Binding a strand and its neighboring loops on a YncE family protein

An exposed beta strand poses an awkward chemical problem. Its backbone amides and carbonyls can only be taken from water cheaply if a partner offers replacement hydrogen bonds, while the side chains alongside must also fit. This site, on the YncE family protein from Pseudomonas yamanorum, combines such a strand with hydrophobic side chains and partly polar loops.

Target sequence: SRLYASYHVGNNVLSIDTVTLHEVSPRFIFNVTNRYFNDNLISRDGTRMYVSNTYGVIIFGNNGGLIKDLQTNPAFNLTKLALTPNTARLYSTSNASIVIIDTTTNDVAKILTNLSPTNLAINANTAIYRAFVTESTANSVRIIDTQTEEPIGSIPGFDRPTAIACNPNNNTLYVANNGTNTIAVVST

Starting minibinder: MIIRIDEILTPEQAAKRFGIEDDEEILSDPDLLQAEIVENLGVDNVNVSFTEDGDVIVRREID

The predicted pose of the binder on its target:
Amino acid sequence: SRLYASYHVGNNVLSIDTVTLHEVSPRFIFNVTNRYFNDNLISRDGTRMYVSNTYGVIIFGNNGGLIKDLQTNPAFNLTKLALTPNTARLYSTSNASIVIIDTTTNDVAKILTNLSPTNLAINANTAIYRAFVTESTANSVRIIDTQTEEPIGSIPGFDRPTAIACNPNNNTLYVANNGTNTIAVVST
Amino acid sequence: MIIRIDEILTPEQAAKRFGIEDDEEILSDPDLLQAEIVENLGVDNVNVSFTEDGDVIVRREID
Repeated sequence: SRLYASYHVGNNVLSIDTVTLHEVSPRFIFNVTNRYFNDNLISRDGTRMYVSNTYGVIIFGNNGGLIKDLQTNPAFNLTKLALTPNTARLYSTSNASIVIIDTTTNDVAKILTNLSPTNLAINANTAIYRAFVTESTANSVRIIDTQTEEPIGSIPGFDRPTAIACNPNNNTLYVANNGTNTIAVVST
Repeated sequence: MIIRIDEILTPEQAAKRFGIEDDEEILSDPDLLQAEIVENLGVDNVNVSFTEDGDVIVRREID
């Protein structure tokens, strides 16, 4: 298996064999130094690597080839990344928005504004059409319908929720309440 | 669709988490604790129980 690591102040994402702990091919190289890389995400079929950064998303193909430097207009410092199960959409967080990218065109398809995202999770299960966004300052988890790409509700009553993860085998979410250092288990 | 949120907390964590004064009477009574959680968080459909070790189990549901 592979671990993908990026430097905070750098322009590379390294592929590391998790058994040998040595770098392996490919290395994802983008020769500019004016950006911070925030997150990286490889598609399930391994054909795409997405790297969120100060100005948007850099998109690489297999073997490390650059496909596109998607710089959003206006510029979004994109942080957490998640792909929908069918891989058609890439969801990304910014300070106040969810930026949704069409993975066929490699362009911004939609921007959901007036949010306060901290983190994002989408279940790999193709039967689940929900994206969940922690909104730390709102003490809530926002629910986005991935078919309509609209917010459809909010789960209140958290305490500065930050980390969020989906169980890949069912409809369960784990939400970290940073305010109290506790875990909530959410069954959807 | 029903969304279920489960938390297991020590009494100290529950007091902090739900904004409840550190009051042993409230933190040891499932009905009083439920009432405080509903009031302080403005949420409905709260059920409180306790583990054998005295930890608080809080389940809430959203329809």

All structures and outcomes here were computed, not measured. Residues numbered up to 63 are the binder's, and higher numbers are the target's. Each round made two replacements in the template, meaning the best design so far.

Round 1 put glutamate in place of both Asp6 and Arg60. Asp6, on the binder's first strand, paired its backbone with target Val185, while Arg60, on the third, hydrogen-bonded to the backbone of Pro156 and Gly157. This binder was predicted to underperform the template badly. It had no reliable pose, possibly because glutamate cannot donate hydrogen bonds to carbonyls as arginine does.

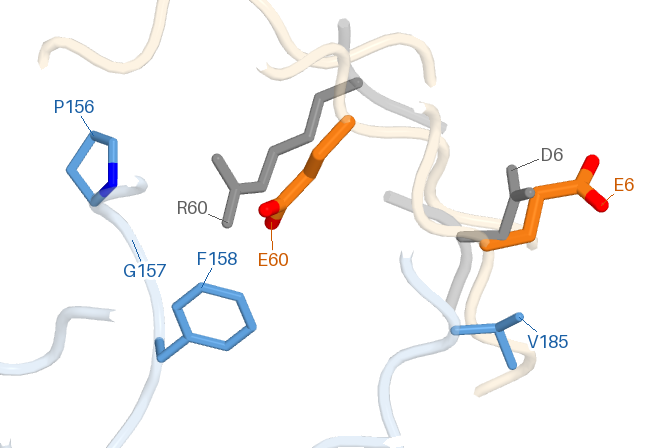
Glu6 and Glu60 overlaid on the earlier pose near Pro156, Gly157 and Val185, with old side chains gray, new ones orange and target residues blue. In every panel, a dashed line is a polar contact in that particular model; the description keeps to bonds found in a majority of the models.

Round 2 tried valine in place of Ile3, which lay against target Ile155 and Thr188, and methionine in place of Arg60. The result was a predicted loss in affinity. The model could not place the binder with confidence; methionine keeps much of arginine's reach but lacks its donors.

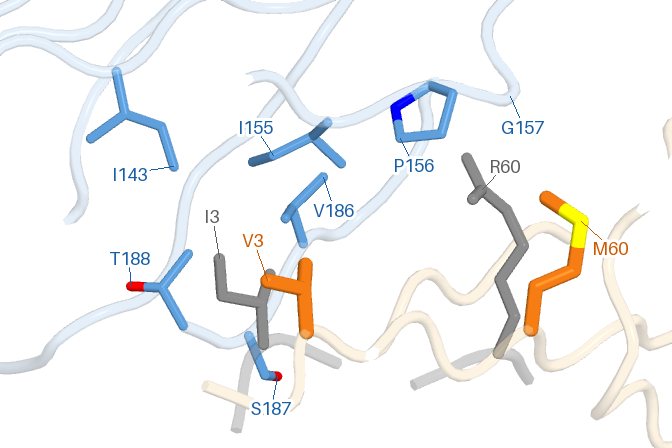
Val3 and Met60 with target Ile155, Pro156, Gly157 and Thr188.

Round 3 combined glycine in place of Glu7, which rested on target Ala184, with glutamate in place of Arg60. With these, the modelled binder appeared to fall far short of the template. No dependable pose emerged. Besides the loss of arginine, glycine may have loosened the pairing strand.

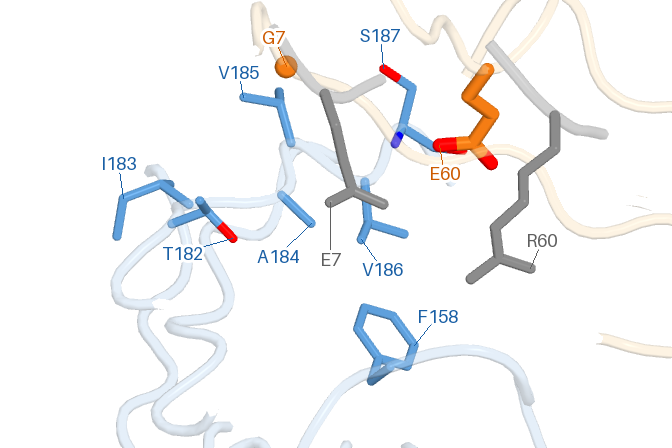
Gly7 and Glu60 overlaid on the earlier pose near target Phe158, Ala184 and Val185.

Round 4 moved to the first helix, with glutamate in place of Lys16 and methionine in place of Arg17. Both originals touched target Thr180, and Arg17 also bonded to the Gly157 backbone and lay against Phe158 and Asp159. Per the model, the pair probably impaired recognition severely. The pose was uncertain, but removing two positive charges near Asp159 could plausibly hurt.

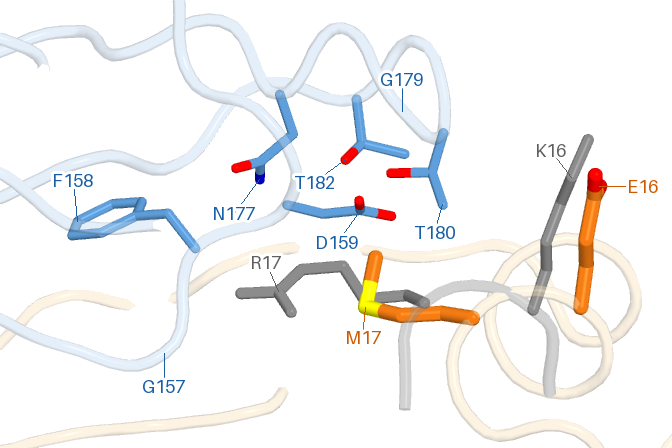
Glu16 and Met17 overlaid on the earlier pose near target Gly157, Asp159 and Thr180.

Round 5 used alanine in place of Ile3 and valine in place of Ile5, which contacted target Ile155 and Val186. For predicted binding, this was beneficial, and the variant became the template. Ala3 kept Ile155, Val5 met Phe158 and Val186, and binder Ile62 gained Pro156. Smaller side chains may have let the strand seat better, though neither replacement was tested alone.

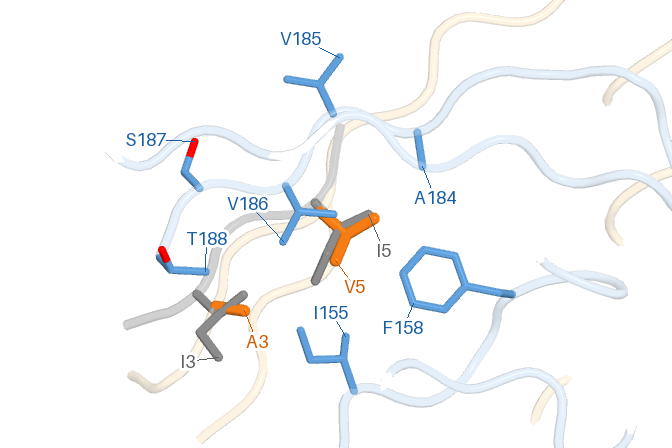
Ala3 and Val5 with target Ile155, Phe158 and Val186.

Round 6 put lysine in place of Asp6, the partner of target Val185, and asparagine in place of Arg17, which reached the Gly157 loop. This binder was expected to underperform the template. Lys6 kept the backbone pairing, but Asn17 bonded only to Thr180, suggesting it was too short for the loop. Binder Ile2 picked up Ile143 and Ile152, while the recent Phe158 and Pro156 contacts disappeared.

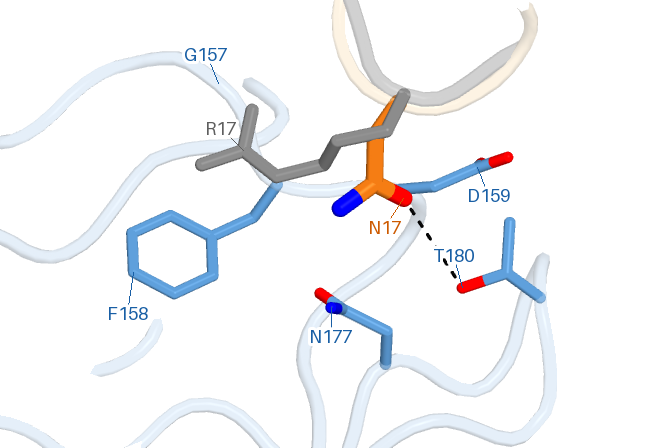
Asn17 near target Gly157, Asp159 and Thr180, with the old binder overlaid on the new pose.

Round 7 tried phenylalanine in place of Asp6 and tyrosine in place of Gln13, a helix residue that grazed target Asn181 and Thr182. The calculation gave a large loss in affinity. Without a trustworthy pose, the contacts could not explain it.

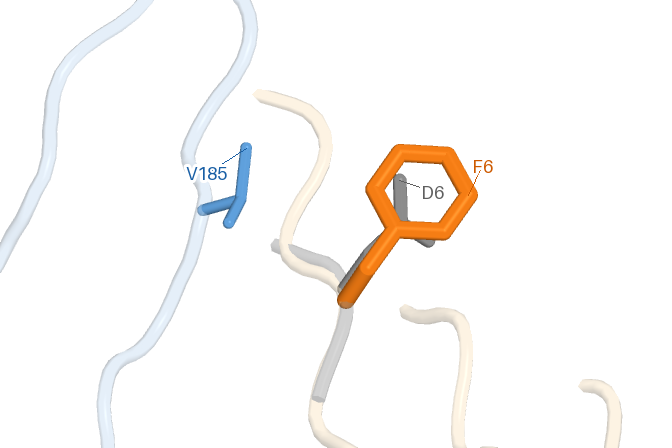
Phe6 beside target Val185.

Round 8 paired methionine in place of Glu7, by now hydrogen-bonded to target Asn177, with glutamine in place of Arg60. The modelled binder appeared to trail the template by a wide margin. Its placement was unresolved. Methionine lacks the carboxylate, and glutamine is shorter than arginine and uncharged, so either could have cost a polar anchor.

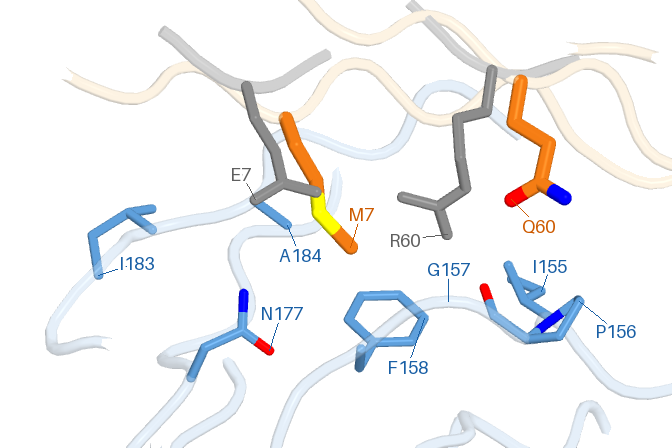
Met7 and Gln60 with target Pro156, Gly157 and Asn177.

Round 9 introduced tyrosine in place of Arg4, whose backbone paired with target Ser187, and aspartate in place of Leu41, which leaned on Gly157 from the third helix. According to the model, recognition probably suffered greatly. No convincing complex formed, and a charge at a leucine position might also disturb the binder's own packing.

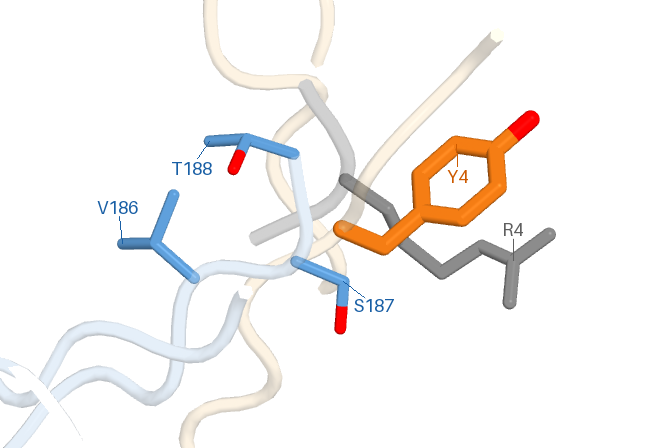
Tyr4 overlaid on the earlier pose near target Val186, Ser187 and Thr188.

Round 10 put glutamate in place of Leu9, which met target Thr182 at the end of the first strand, and methionine in place of Leu41. As far as predicted binding went, this was strongly detrimental. The pose was again unreliable; position 9 may prefer a nonpolar side chain, or position 41 may need leucine's shape.

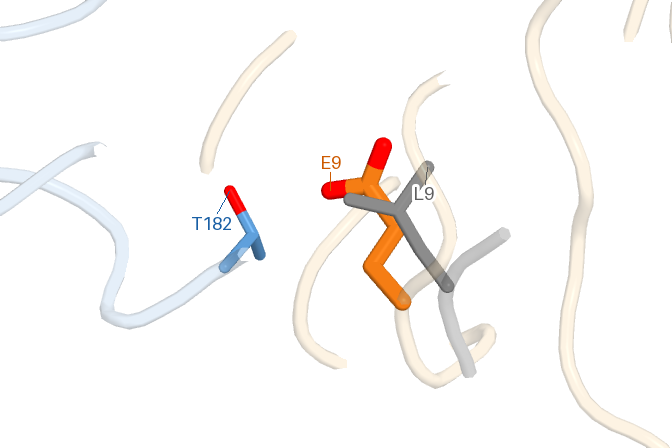
Glu9 beside target Thr182.

Round 11 used alanine in place of Val5, which sat against target Phe158 and Val186, and serine in place of Asp6. This binder was predicted to do worse than the template. Ser6 preserved the backbone bond to Val185, but Ala5 only brushed Val185 and Val186. A lone methyl group was probably too little to fill the space.

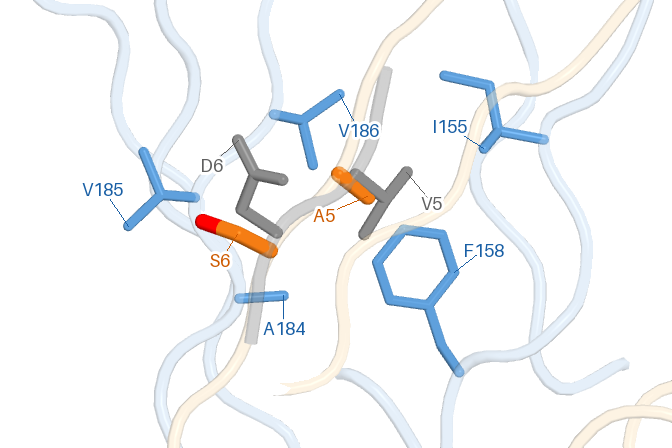
Ala5 and Ser6 with target Phe158, Val185 and Val186.

Round 12 tried aspartate in place of Glu7, the partner of target Asn177, and methionine in place of Arg60. The computed loss in affinity was large, and no credible pose remained. Aspartate keeps the charge with less reach, but the missing arginine could also account for the result.

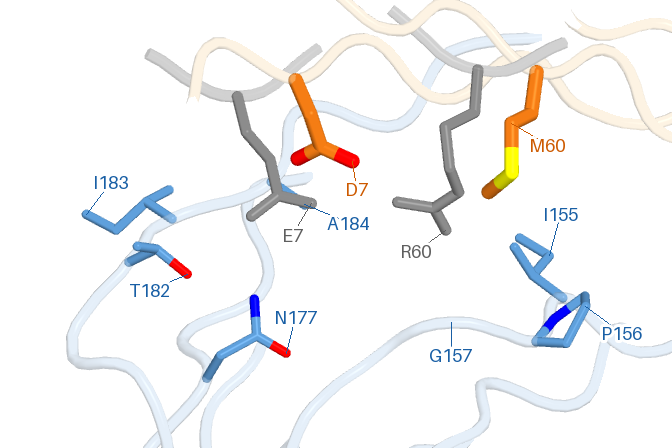
Asp7 and Met60 with target Pro156, Gly157 and Asn177.

Round 13 combined proline in place of Asp6, opposite target Val185, with threonine in place of Gln13, near Asn181 and Thr182. With both present, the modelled binder appeared far weaker than the template. It found no firm position. Proline has no backbone NH and fits poorly within a strand, so it likely disrupted the pairing.

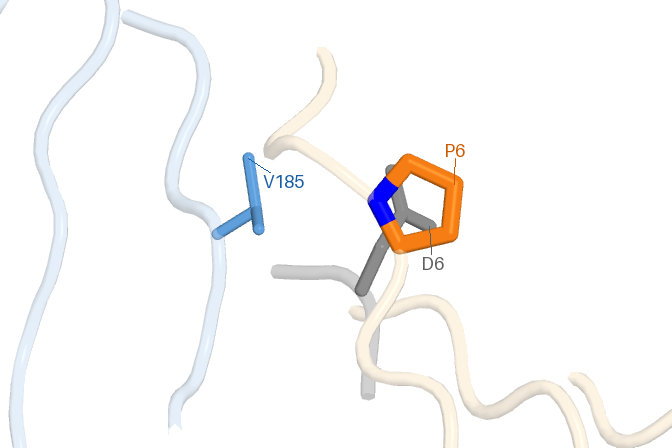
Pro6 overlaid on the earlier pose beside target Val185.

Round 14 put asparagine in place of Arg17 and methionine in place of Ile62, which covered target Ile155 and Pro156 from the third strand. Per the model, this probably damaged recognition heavily. The pose was doubtful, though the result fit the earlier suggestion that asparagine cannot reach the Gly157 loop.

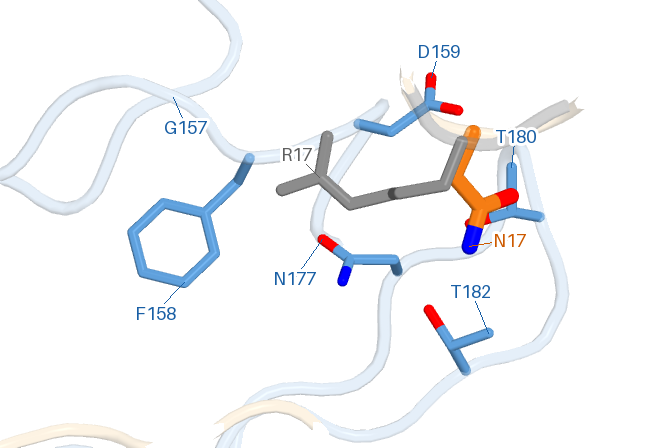
Asn17 overlaid on the earlier pose near target Gly157, Asp159 and Thr180.

Round 15 introduced arginine in place of Lys16, which skimmed target Gly179 and Thr180, and serine in place of Val43, a loop residue just touching Pro156. The pair was beneficial for predicted binding and was carried forward. Arg16 stayed marginal and Ser43 made no lasting contact, so any effect was probably indirect. Binder Gln13 now rested on Thr180 and Arg17 hydrogen-bonded to it, while Leu41 left Gly157.

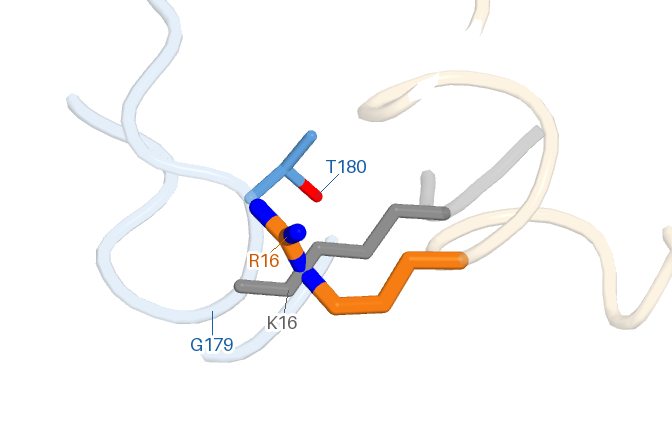
Arg16 with target Gly179 and Thr180.

Round 16 tried methionine in place of Glu7, now bonded to target Asn177 and Thr182, and valine in place of Ile62. This binder was predicted to underperform the template greatly. Met7 made only glancing contacts, Val62 kept just Ile155, and Arg17 lost its bonds to Gly157 and Thr180. A new salt bridge from Arg17 to Asp159 and backbone pairing of binder Ile8 with Ile183 evidently did not compensate.

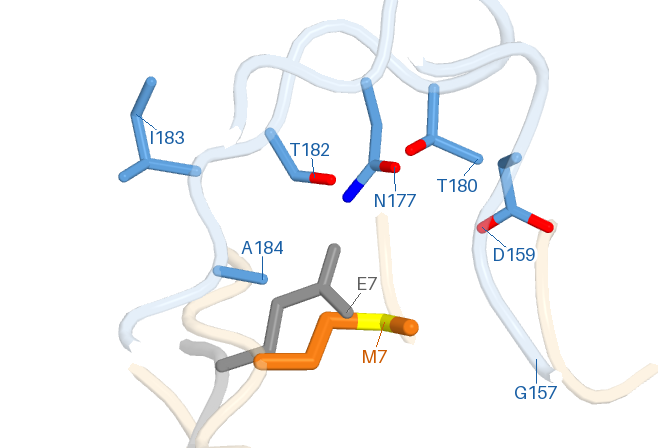
Met7 with target Asn177, Thr182 and Ala184.

Round 17 used methionine in place of Leu9, against target Thr182, and again valine in place of Ile62. The outcome was a predicted gain in affinity, making this the template. Met9 lightly touched Thr180 and Thr182, Val62 held both Ile155 and Pro156, and Glu7 regained Ala184. Since valine was acceptable here, losing Glu7 was the likelier problem in the previous round.

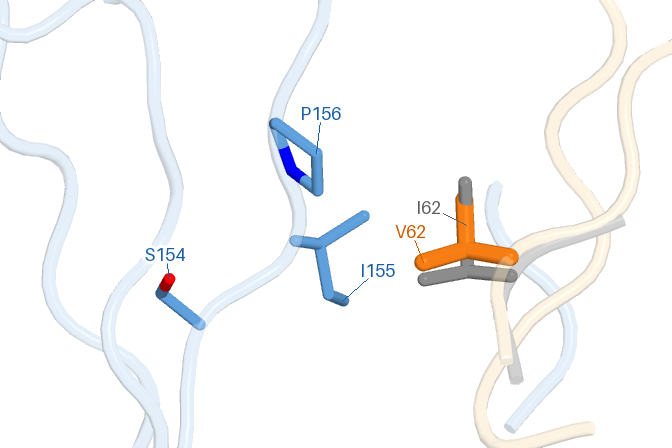
Val62 with target Ser154, Ile155 and Pro156.

Round 18 put leucine in place of Gln13, which now bonded to the backbone of target Thr180 and Asn181, and threonine in place of Arg16, which had no persistent contact. The modelled binder appeared to fall well below the template. Leu13 merely lay against Thr182, Glu7 stopped packing there, and Thr16 remained out of contact. Losing glutamine's amide was a plausible cause.

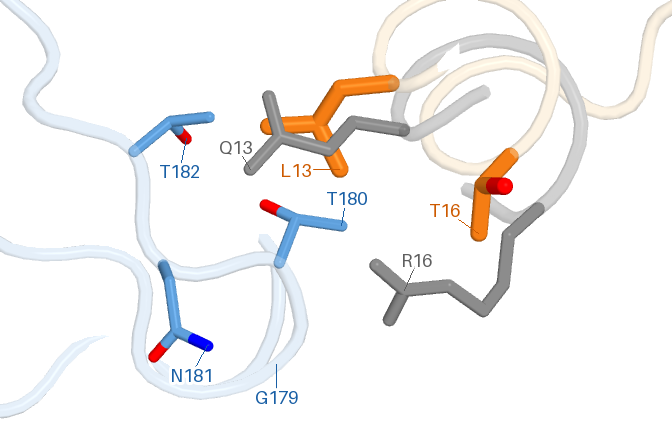
Leu13 and Thr16 with target Thr180, Asn181 and Thr182.

The best design came from round 17, carrying Ala3, Val5, Met9, Arg16, Ser43 and Val62. It was predicted to bind far better than the start, with a confidently modelled interface.

Final sequence: MIARVDEIMTPEQAARRFGIEDDEEILSDPDLLQAEIVENLGSDNVNVSFTEDGDVIVRREVD

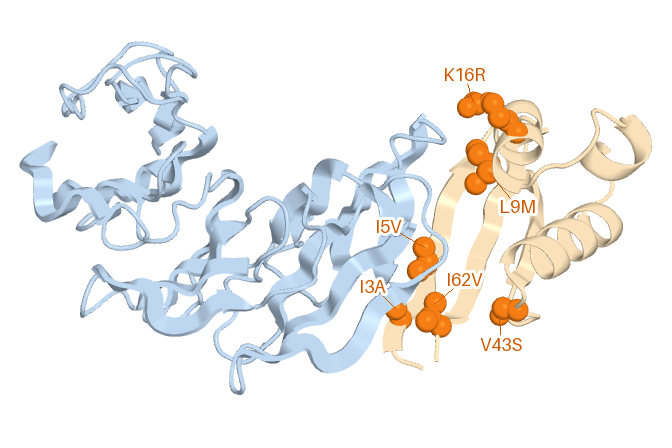
The final complex, with the target pale blue, the binder pale orange and side chains that differ from the start as orange spheres.

The predictions favored a binder strand whose positions 4 and 6 pair through their backbones with target Ser187 and Val185. Modest nonpolar side chains suited the hydrophobic patch: alanine at 3 on Ile155, valine at 5 on Phe158 and Val186, and valine at 62 on Ile155 and Pro156. Long polar side chains suited the rest: Glu7 for Asn177 and Thr182, Gln13 for the Thr180 and Asn181 backbone, and Arg17 and Arg60 for the backbone around Gly157.

Because replacements came in pairs, individual blame remains an inference. Still, the predictions argued against proline in the pairing strand, trimming position 5 to alanine, and acidic residues in place of Leu9 or Leu41. Every variant that gave up Asp6, Glu7, Gln13, Arg17 or Arg60 was predicted to bind worse, so those are the side chains to keep.